# Tracing a nanobody interface on a DUF6958 family protein

The target, a DUF6958 family protein from Fodinicola (possibly one domain of it): MRHPAEPEDLDGAVQCLHPDPAKSAPMLDRRLYDLTRAAILDAVPTNGSGLLTASLRTEVARRVPAQAYATVSVGWCTTLVRLDLQARGLLLRVPTEGMPRLLRRPRPRR

The starting binder, a 114-residue nanobody: QVQLQESGGGLVQAGGSLRLSCAASGSIFIIDSMGWYRQAPGKQREFVAISGIRKPNYAGSVKGRFTISRDNAKNTVYLQMNSLEPEDTAVYYCNVADDDDLYWGQGTQVTVSA

Modelled complex:
């Protein structure tokens, strides 16, 4: 089952997706979704061994001003948007011995 | 692998109060946030309250009536619900996030009669 790579705007919010179709995810403010999504896609490599999933929060915090996360934490937003991007096929979670890692799939060009 | 134990739901008359609790266990990651969502019959699950690293945040419809609090030593979140109204009737779900995943409780029913 494929989902669109770009989220629908639902009155200034995004209904986030979960890679497990039996699970649901909450809505997120559109501006915060966009900032977090851009940071994740910038941080996660397209090849090699991948980025540790547990490191992603730190990488997002390095890229987005702390003021963006005044009402909700960077960690919560990172987990939520990472799962959404996995559900949309933009991130692949690669299991390893130890902690899982992330690779980014190339997005279709315009 | 995270287990959530929810409690505190029930039947109350309008104007009454209930206190929900949810304890999280089994996470090997930092639990970053704990909160509450609710779902009424035939409606989508909606945000109620979240306790993050700073001040808590609330849905507009519950602000001033509901209070979220968190005991970090026990990884437990509470929702104090005052001045309950029939439209607060829903299944209330604990939501917890760590670095790996989002977790939902099984839900606890809150029913507010007129």
């Amino acid at each position: 089952m494929r989902h669109p790579a770009e989220p629908e705007d639902l009155d200034g919010a995004v209904q986030c997706l979960h890679p497990d179709p039996a699970k649901s995810a909450p809505m997120l403010d559109r501006r915060l979704y966009d900032l977090t999504r851009a940071a994740i896609l910038d941080a996660v490599p397209t090849n090699g061994s991948g980025l540790l999933t547990a490191s992603l929060r730190t990488e997002v915090a390095r890229r987005v001003p702390a003021q963006a996360y005044a009402t909700v934490s960077v960690g919560w937003c990172t987990t939520l948007v990472r799962l959404d991007l996995q559900a949309r096929g933009l991130l692949l979670r690669v299991p390893t011995e130890g902690m899982p890692r992330l690779l980014r799939r190339p997005r279709p060009r315009r | 692998q995270v287990q959530l134990q929810e409690s505190g739901g029930g039947l109350v008359q309008a104007g009454g109060s209930l206190r929900l609790s949810c304890a999280a266990s089994g996470s090997i990651f930092i639990i970053d946030s704990m909160g509450w969502y609710r779902q009424a019959p035939g409606k989508q699950r909606e945000f109620v309250a979240i306790s993050g690293i700073r001040k808590p945040n609330y849905a507009g419809s519950v602000k001033g009536r509901f209070t979220i609090s968190r005991d970090n030593a026990k990884n437990t979140v509470y929702l104090q619900m005052n001045s309950l109204e029939p439209e607060d009737t829903a299944v209330y779900y604990c939501n917890v996030a760590d670095d790996d995943d989002l977790y939902w409780g099984q839900g606890t029913q809150v029913t507010v009669s007129a």

The site centers on a helical stretch of the target carrying W76, T79, L80, R82 and L83. Around it lie loop residues H18, K23 and M99, helical R57 and the strand residue R93. At the start, the binder's acidic CDR3 forms salt bridges with K23, R57 and R93, while CDR1 reaches S73, W76 and M99. Nanobody residues are numbered sequentially along the chain.

Every structure and outcome here is computed, and nothing has been measured. Each round makes replacements in the parent, the best design up to that point, and is judged against it.

## Round 1: D101E

D101E, in CDR3, leaves computed binding essentially unchanged. The aspartate hydrogen-bonds to target H18 and forms a salt bridge with K23, whereas the longer glutamate keeps only the H18 bond. Contacts elsewhere are both gained and lost, perhaps evening out. The parent stays as it is.

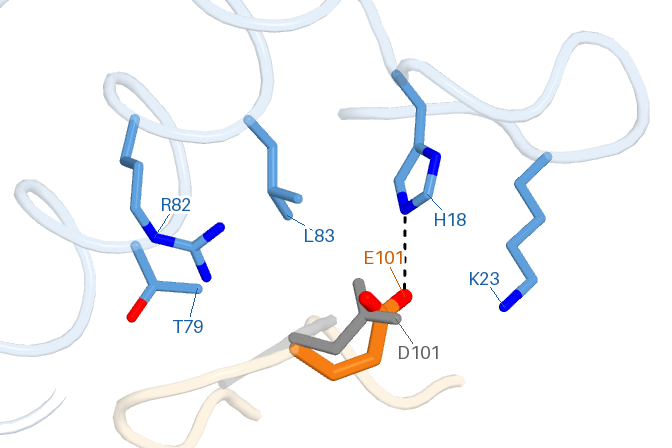
D101E, with the old side chain in gray, the new one in orange, and target residues including H18 and K23 in blue. In every panel, a dashed line is a polar contact in that particular model; only those that persist from model to model count as bonds in the text.

## Round 2: D98Y

The CDR3 replacement D98Y is computed to be strongly unfavorable. D98 hydrogen-bonds to target T79 through its backbone, which tyrosine could also do in principle, yet the variant cannot be placed reliably on the target. The contacts do not explain this, though the aspartate may help shape the loop. D98 is kept.

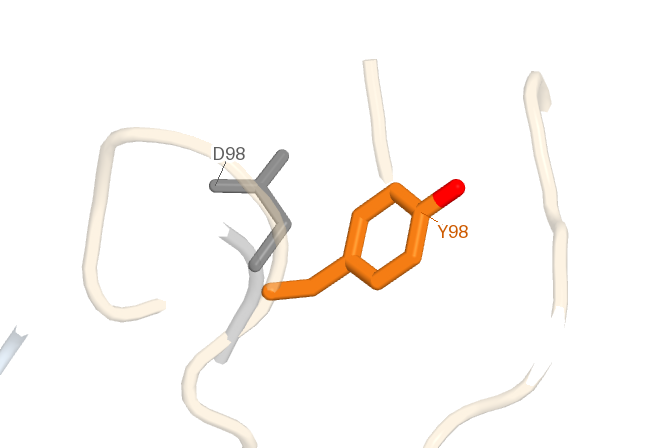
D98Y, with no target residue near enough to be drawn.

## Round 3: I50V

With I50V in CDR2, the design ranks about level with the parent. The isoleucine rests against target W76, while valine, one carbon smaller, only grazes T71. This bit of hydrophobic packing seems to contribute little, and the parent is retained.

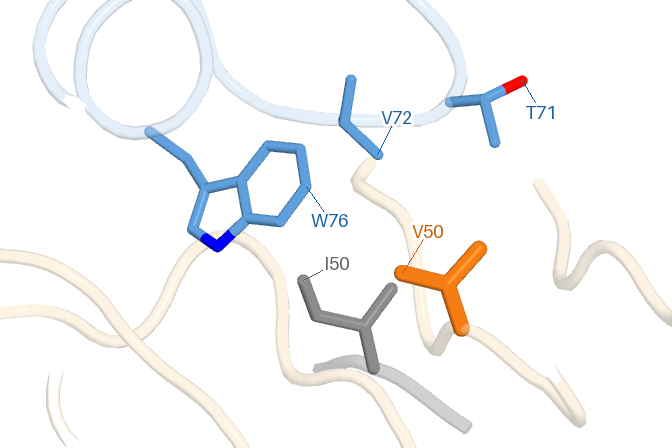
I50V near target T71, V72 and W76.

## Round 4: S33V, D99Q, D101F, L102N

Together, S33V, D99Q, D101F and L102N are predicted to destabilize the complex severely. No dependable binding mode emerges, so only the old contacts can guide us. The set removes the charges paired with target R57 and K23, and puts a polar amide where leucine lay against W76, T79, L80 and L83. S33 only brushed W76. No single replacement can be blamed, and all are discarded.

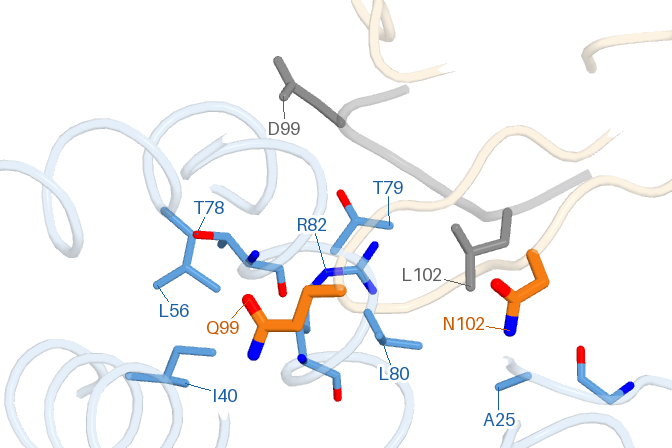
D99Q and L102N laid onto the parent's pose, with target residues including T79, L80 and R82.

## Round 5: P56I

Computed binding goes up with P56I in CDR2. Neither residue makes a lasting contact with the target, but in CDR1, D32 gains a salt bridge to target R57 and S33 a hydrogen bond to S73. The effect is presumably indirect: removing proline's backbone constraint may let the binder settle differently. This variant becomes the parent.

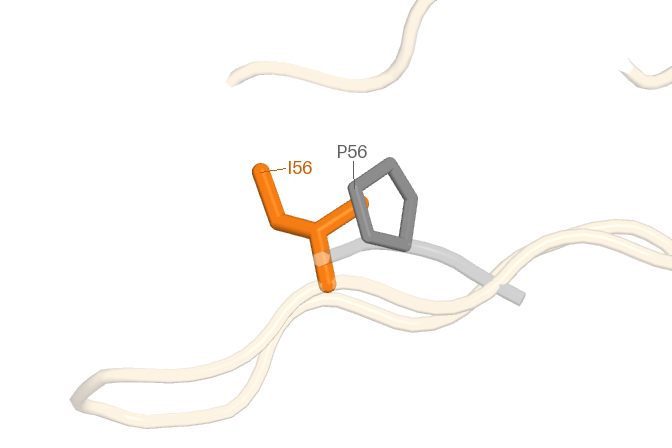
P56I, with no target residue close enough to appear.

## Round 6: G52Q, R54G, D99E, L102F

The combination of G52Q, R54G, D99E and L102F ranks higher than the parent. In CDR2, Q52 lies against target S73 and hydrogen-bonds to its backbone, where glycine had no stable contact. Binder K55 now lies along T71, V72 and S73, while position 54 has no steady partner before or after.

In CDR3, E99 preserves the salt bridge to target R57 and the backbone bond to R82. F102 keeps L83 but leaves W76, T79 and L80 for H18 and the K23–P26 loop, where its backbone bonds to K23. A broad ring plausibly suits that surface. The contacts gained in round 5 disappear. All four replacements are carried forward, with the credit undivided.

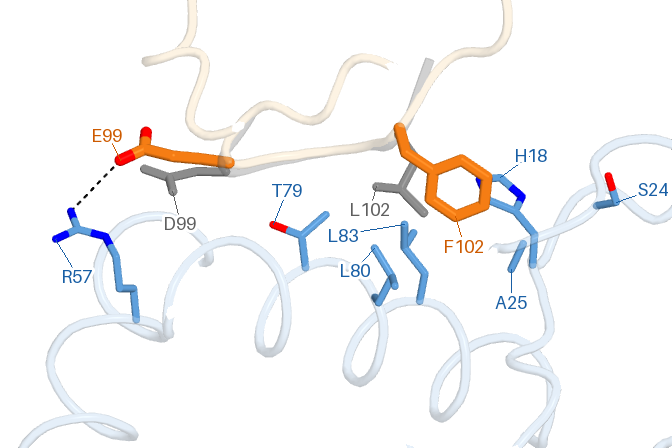
L102F and D99E, with target residues including H18, A25, R57 and L83.

## Round 7: D98V

D98V, in CDR3, sends computed binding sharply down. Valine keeps the backbone bond to target T79, but CDR1 loses packing against M99, G75 and W76, despite some new contacts elsewhere. With tyrosine also costly here, the aspartate probably supports the loop's conformation in a way these hydrophobic side chains cannot. The parent stands.

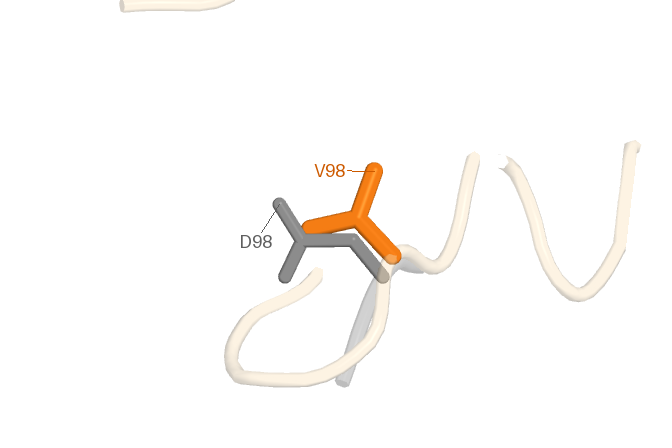
D98V, with no target residue within drawing range.

## Round 8: F29M

The CDR1 replacement F29M is computed to be unfavorable. Phenylalanine sits against target M99, and methionine has no persistent contact at all. A flat, rigid ring probably offers that loop a better surface than a flexible chain does, so F29 remains.

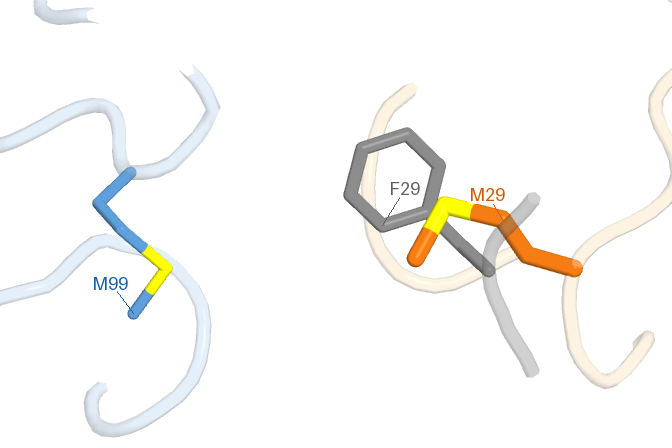
F29M beside target M99.

## Round 9: D32L

D32L, also in CDR1, ranks lower than the parent. The aspartate hydrogen-bonds to target S73 and to the backbone of W76, near the start of the helix, where a carboxylate is well suited to accept a bond from an exposed amide. Leucine touches R57 and G75, but its side chain cannot make such bonds. Binder S33 and I50 also lose their packing on W76. The replacement is dropped.

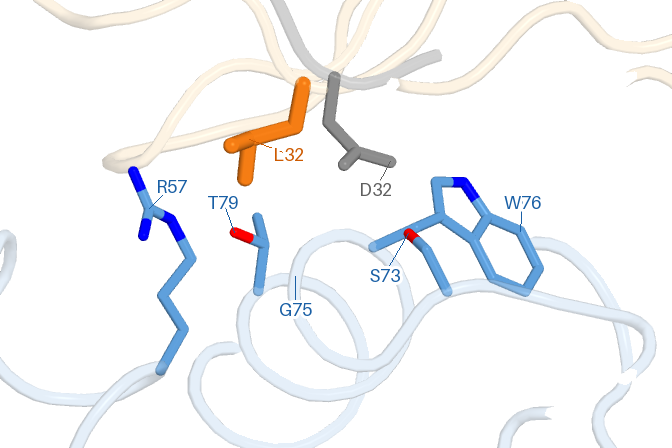
D32L among target R57, S73, G75, W76 and T79.

## Round 10: I50V, K55Q, D101G, F102L

Combining I50V, K55Q, D101G and F102L is predicted to destabilize the complex greatly. The variant's placement is too uncertain to read new contacts from. In the parent, K55 bonds to the backbone of target Y69 and runs along A70–S73, D101 holds H18 and K23, and F102 covers the adjoining loop. I50V alone was neutral in an earlier parent, so suspicion falls on the others, without singling one out. None is kept.

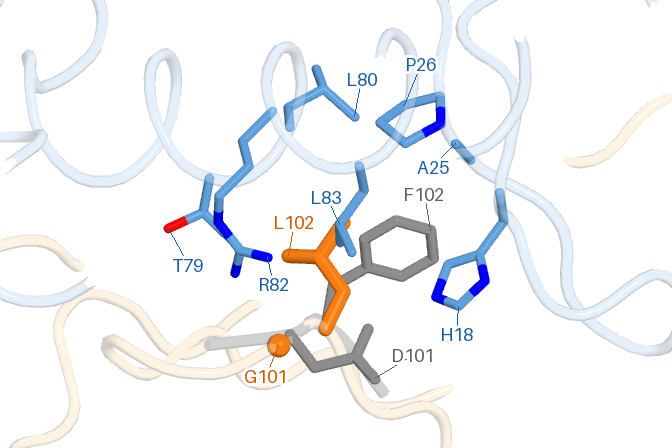
F102L and D101G, with target residues including H18, A25, P26 and L83.

## Round 11: A97Y

A97Y, in CDR3, is computed to be favorable. Alanine scarcely reaches target W76, whereas tyrosine lies against both W76 and T79. The ring seems to fill space beside the tryptophan, covering part of the surface that position 102 left in round 6. This apparently outweighs the packing lost by binder S33 and I50 on W76, and by Y37 on P26. The variant is the new parent.

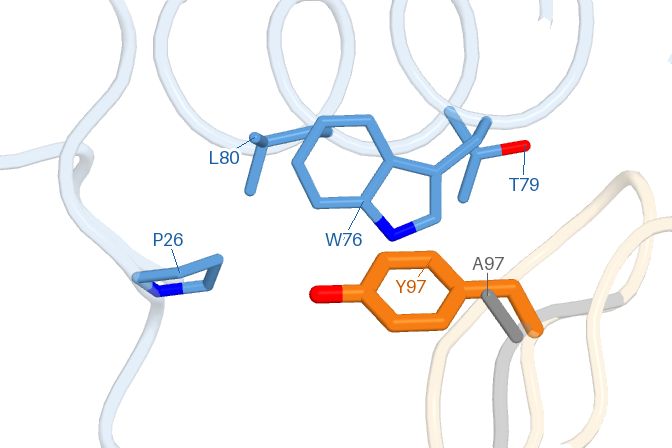
A97Y with target P26, W76, T79 and L80.

## Round 12: S33L

After S33L in CDR1, computed binding goes down steeply. Serine only skims target S73 and W76, and leucine does pack against W76. However, binder D32 loses its bond to the W76 backbone, and Q52 loses both its bond to the S73 backbone and its W76 packing. The extra bulk likely crowds out these neighbors, so serine stays.

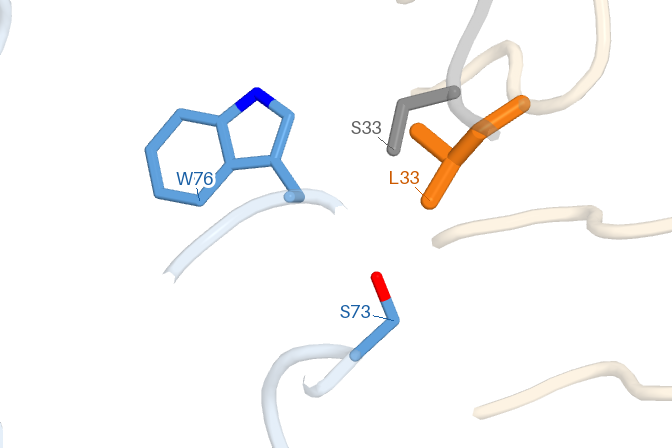
S33L next to target S73 and W76.

## Round 13: D100E

The design with D100E in CDR3 ranks far lower. Aspartate forms a salt bridge with target R93 and bonds through its backbone to R82, while glutamate is only loosely in touch with them. The binder shifts: Y97 gains hydrogen bonds, but F29 leaves target M99 and P100, and D32 loses its bond to S73. The charge is the same, so the added length seems hard to accommodate in the parent's orientation. D100 is retained.

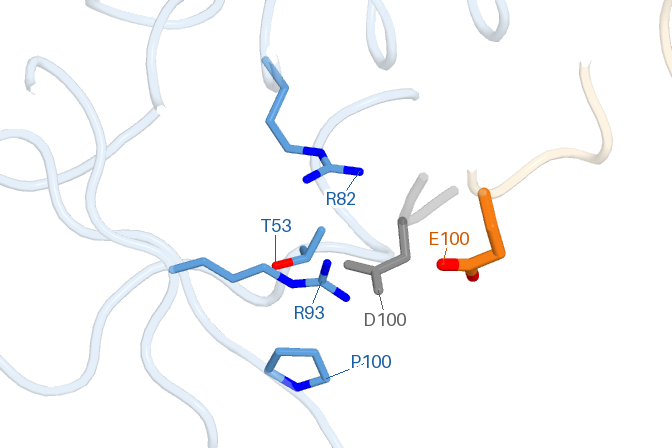
D100E with target T53, R82, R93 and P100.

## Round 14: I50P, N57R, D100E, D101E

The set I50P, N57R, D100E and D101E is computed to be highly unfavorable. In CDR2, proline loses a faint contact with target W76, and position 57 trades its bond to the T71 backbone for a backbone-to-backbone bond with A70. Both glutamates keep the aspartates' salt bridges this time. Even so, the binder shifts and loses the same F29 and D32 contacts as in round 13. D100E may again contribute, though it is not isolated here. The parent is unchanged.

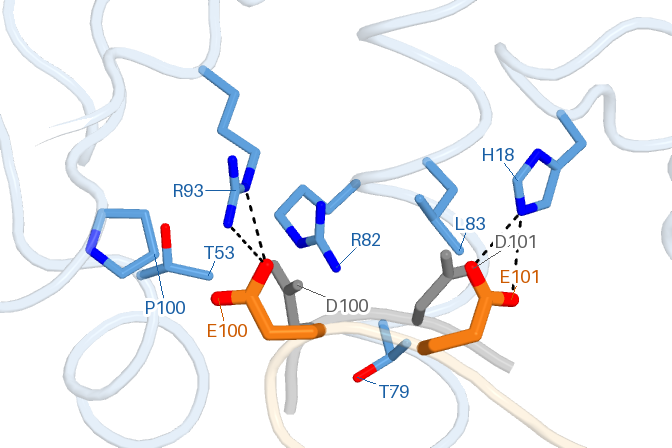
D100E and D101E, with target residues including H18, R82 and R93.

## Round 15: F29K, Q52L, K55E, E99D

With F29K, Q52L, K55E and E99D, computed binding falls a long way. The complex has no well-defined arrangement. F29K puts a charge where a ring met target M99 and P100, Q52L removes the amide that bonded to the S73 backbone, and K55E reverses the charge beside the Y69 backbone. E99D restores a residue that earlier parents tolerated. Their separate effects are unknown, and the set is rejected.

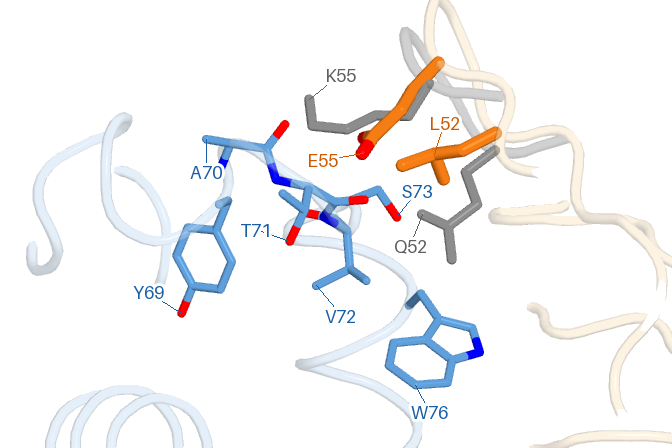
K55E and Q52L laid onto the parent's pose, with target Y69–S73 and W76.

## Round 16: N57L

N57L, in CDR2, is predicted neither to stabilize nor to destabilize the complex appreciably. Asparagine hydrogen-bonds to the backbone of target T71, while leucine makes only glancing contact with T71 and V72. Framework W104 gains a bond to the target's S24 backbone. The lost bond appears dispensable or compensated, and the parent stays.

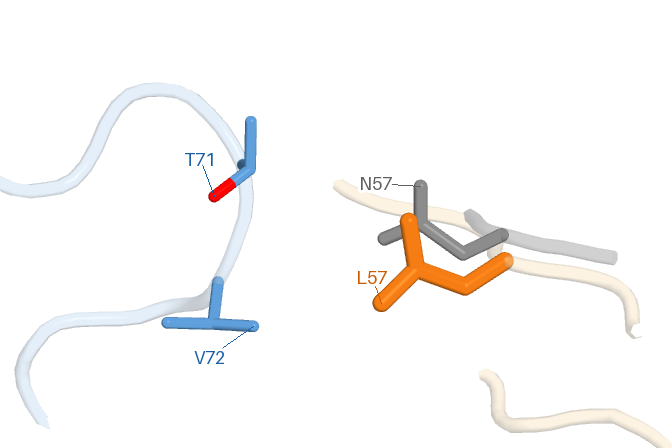
N57L beside target T71 and V72.

## What this target wants from a binder

The best design is the one from round 11, carrying G52Q, R54G, P56I, A97Y, D99E and L102F. It ranks far higher than the start, and its interface is predicted with confidence.

Its sequence: QVQLQESGGGLVQAGGSLRLSCAASGSIFIIDSMGWYRQAPGKQREFVAISQIGKINYAGSVKGRFTISRDNAKNTVYLQMNSLEPEDTAVYYCNVYDEDDFYWGQGTQVTVSA

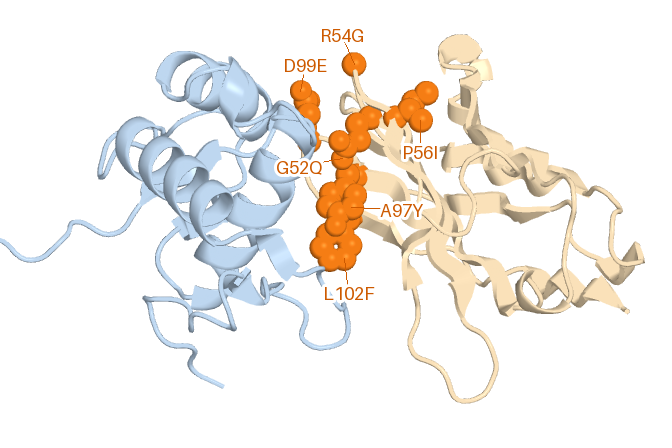
The final complex, with the target in pale blue, the binder in pale orange and the side chains that differ from the start as orange spheres.

The predictions favor an acidic CDR3 flanked by aromatic rings. Binder Y97 covers target W76 and T79, and F102 lies on H18, K23–A25 and L83. Between them, D98 and E99 bond through their backbones to T79 and R82, D100 pairs with R93, and D101 holds H18 and K23. Aspartate is preferred at 98 and 100, while 99 and 101 appear to accept either acid.

In CDR1, the predictions favor a ring at 29 against target M99 and P100, an aspartate at 32 for S73 and the W76 backbone, and a small residue at 33. In CDR2, they favor isoleucine over proline at 56, and long hydrogen-bond donors at 52 and 55 along the target's Y69–S73 loop. The support for Q52, K55 and F102 comes only from combined replacements. Positions 50 and 57 tolerate valine and leucine, respectively.

The changes to avoid, as modelled, are hydrophobic side chains in place of D32 or D98, bulk at 33, extra length at 100 and loss of the ring at 29.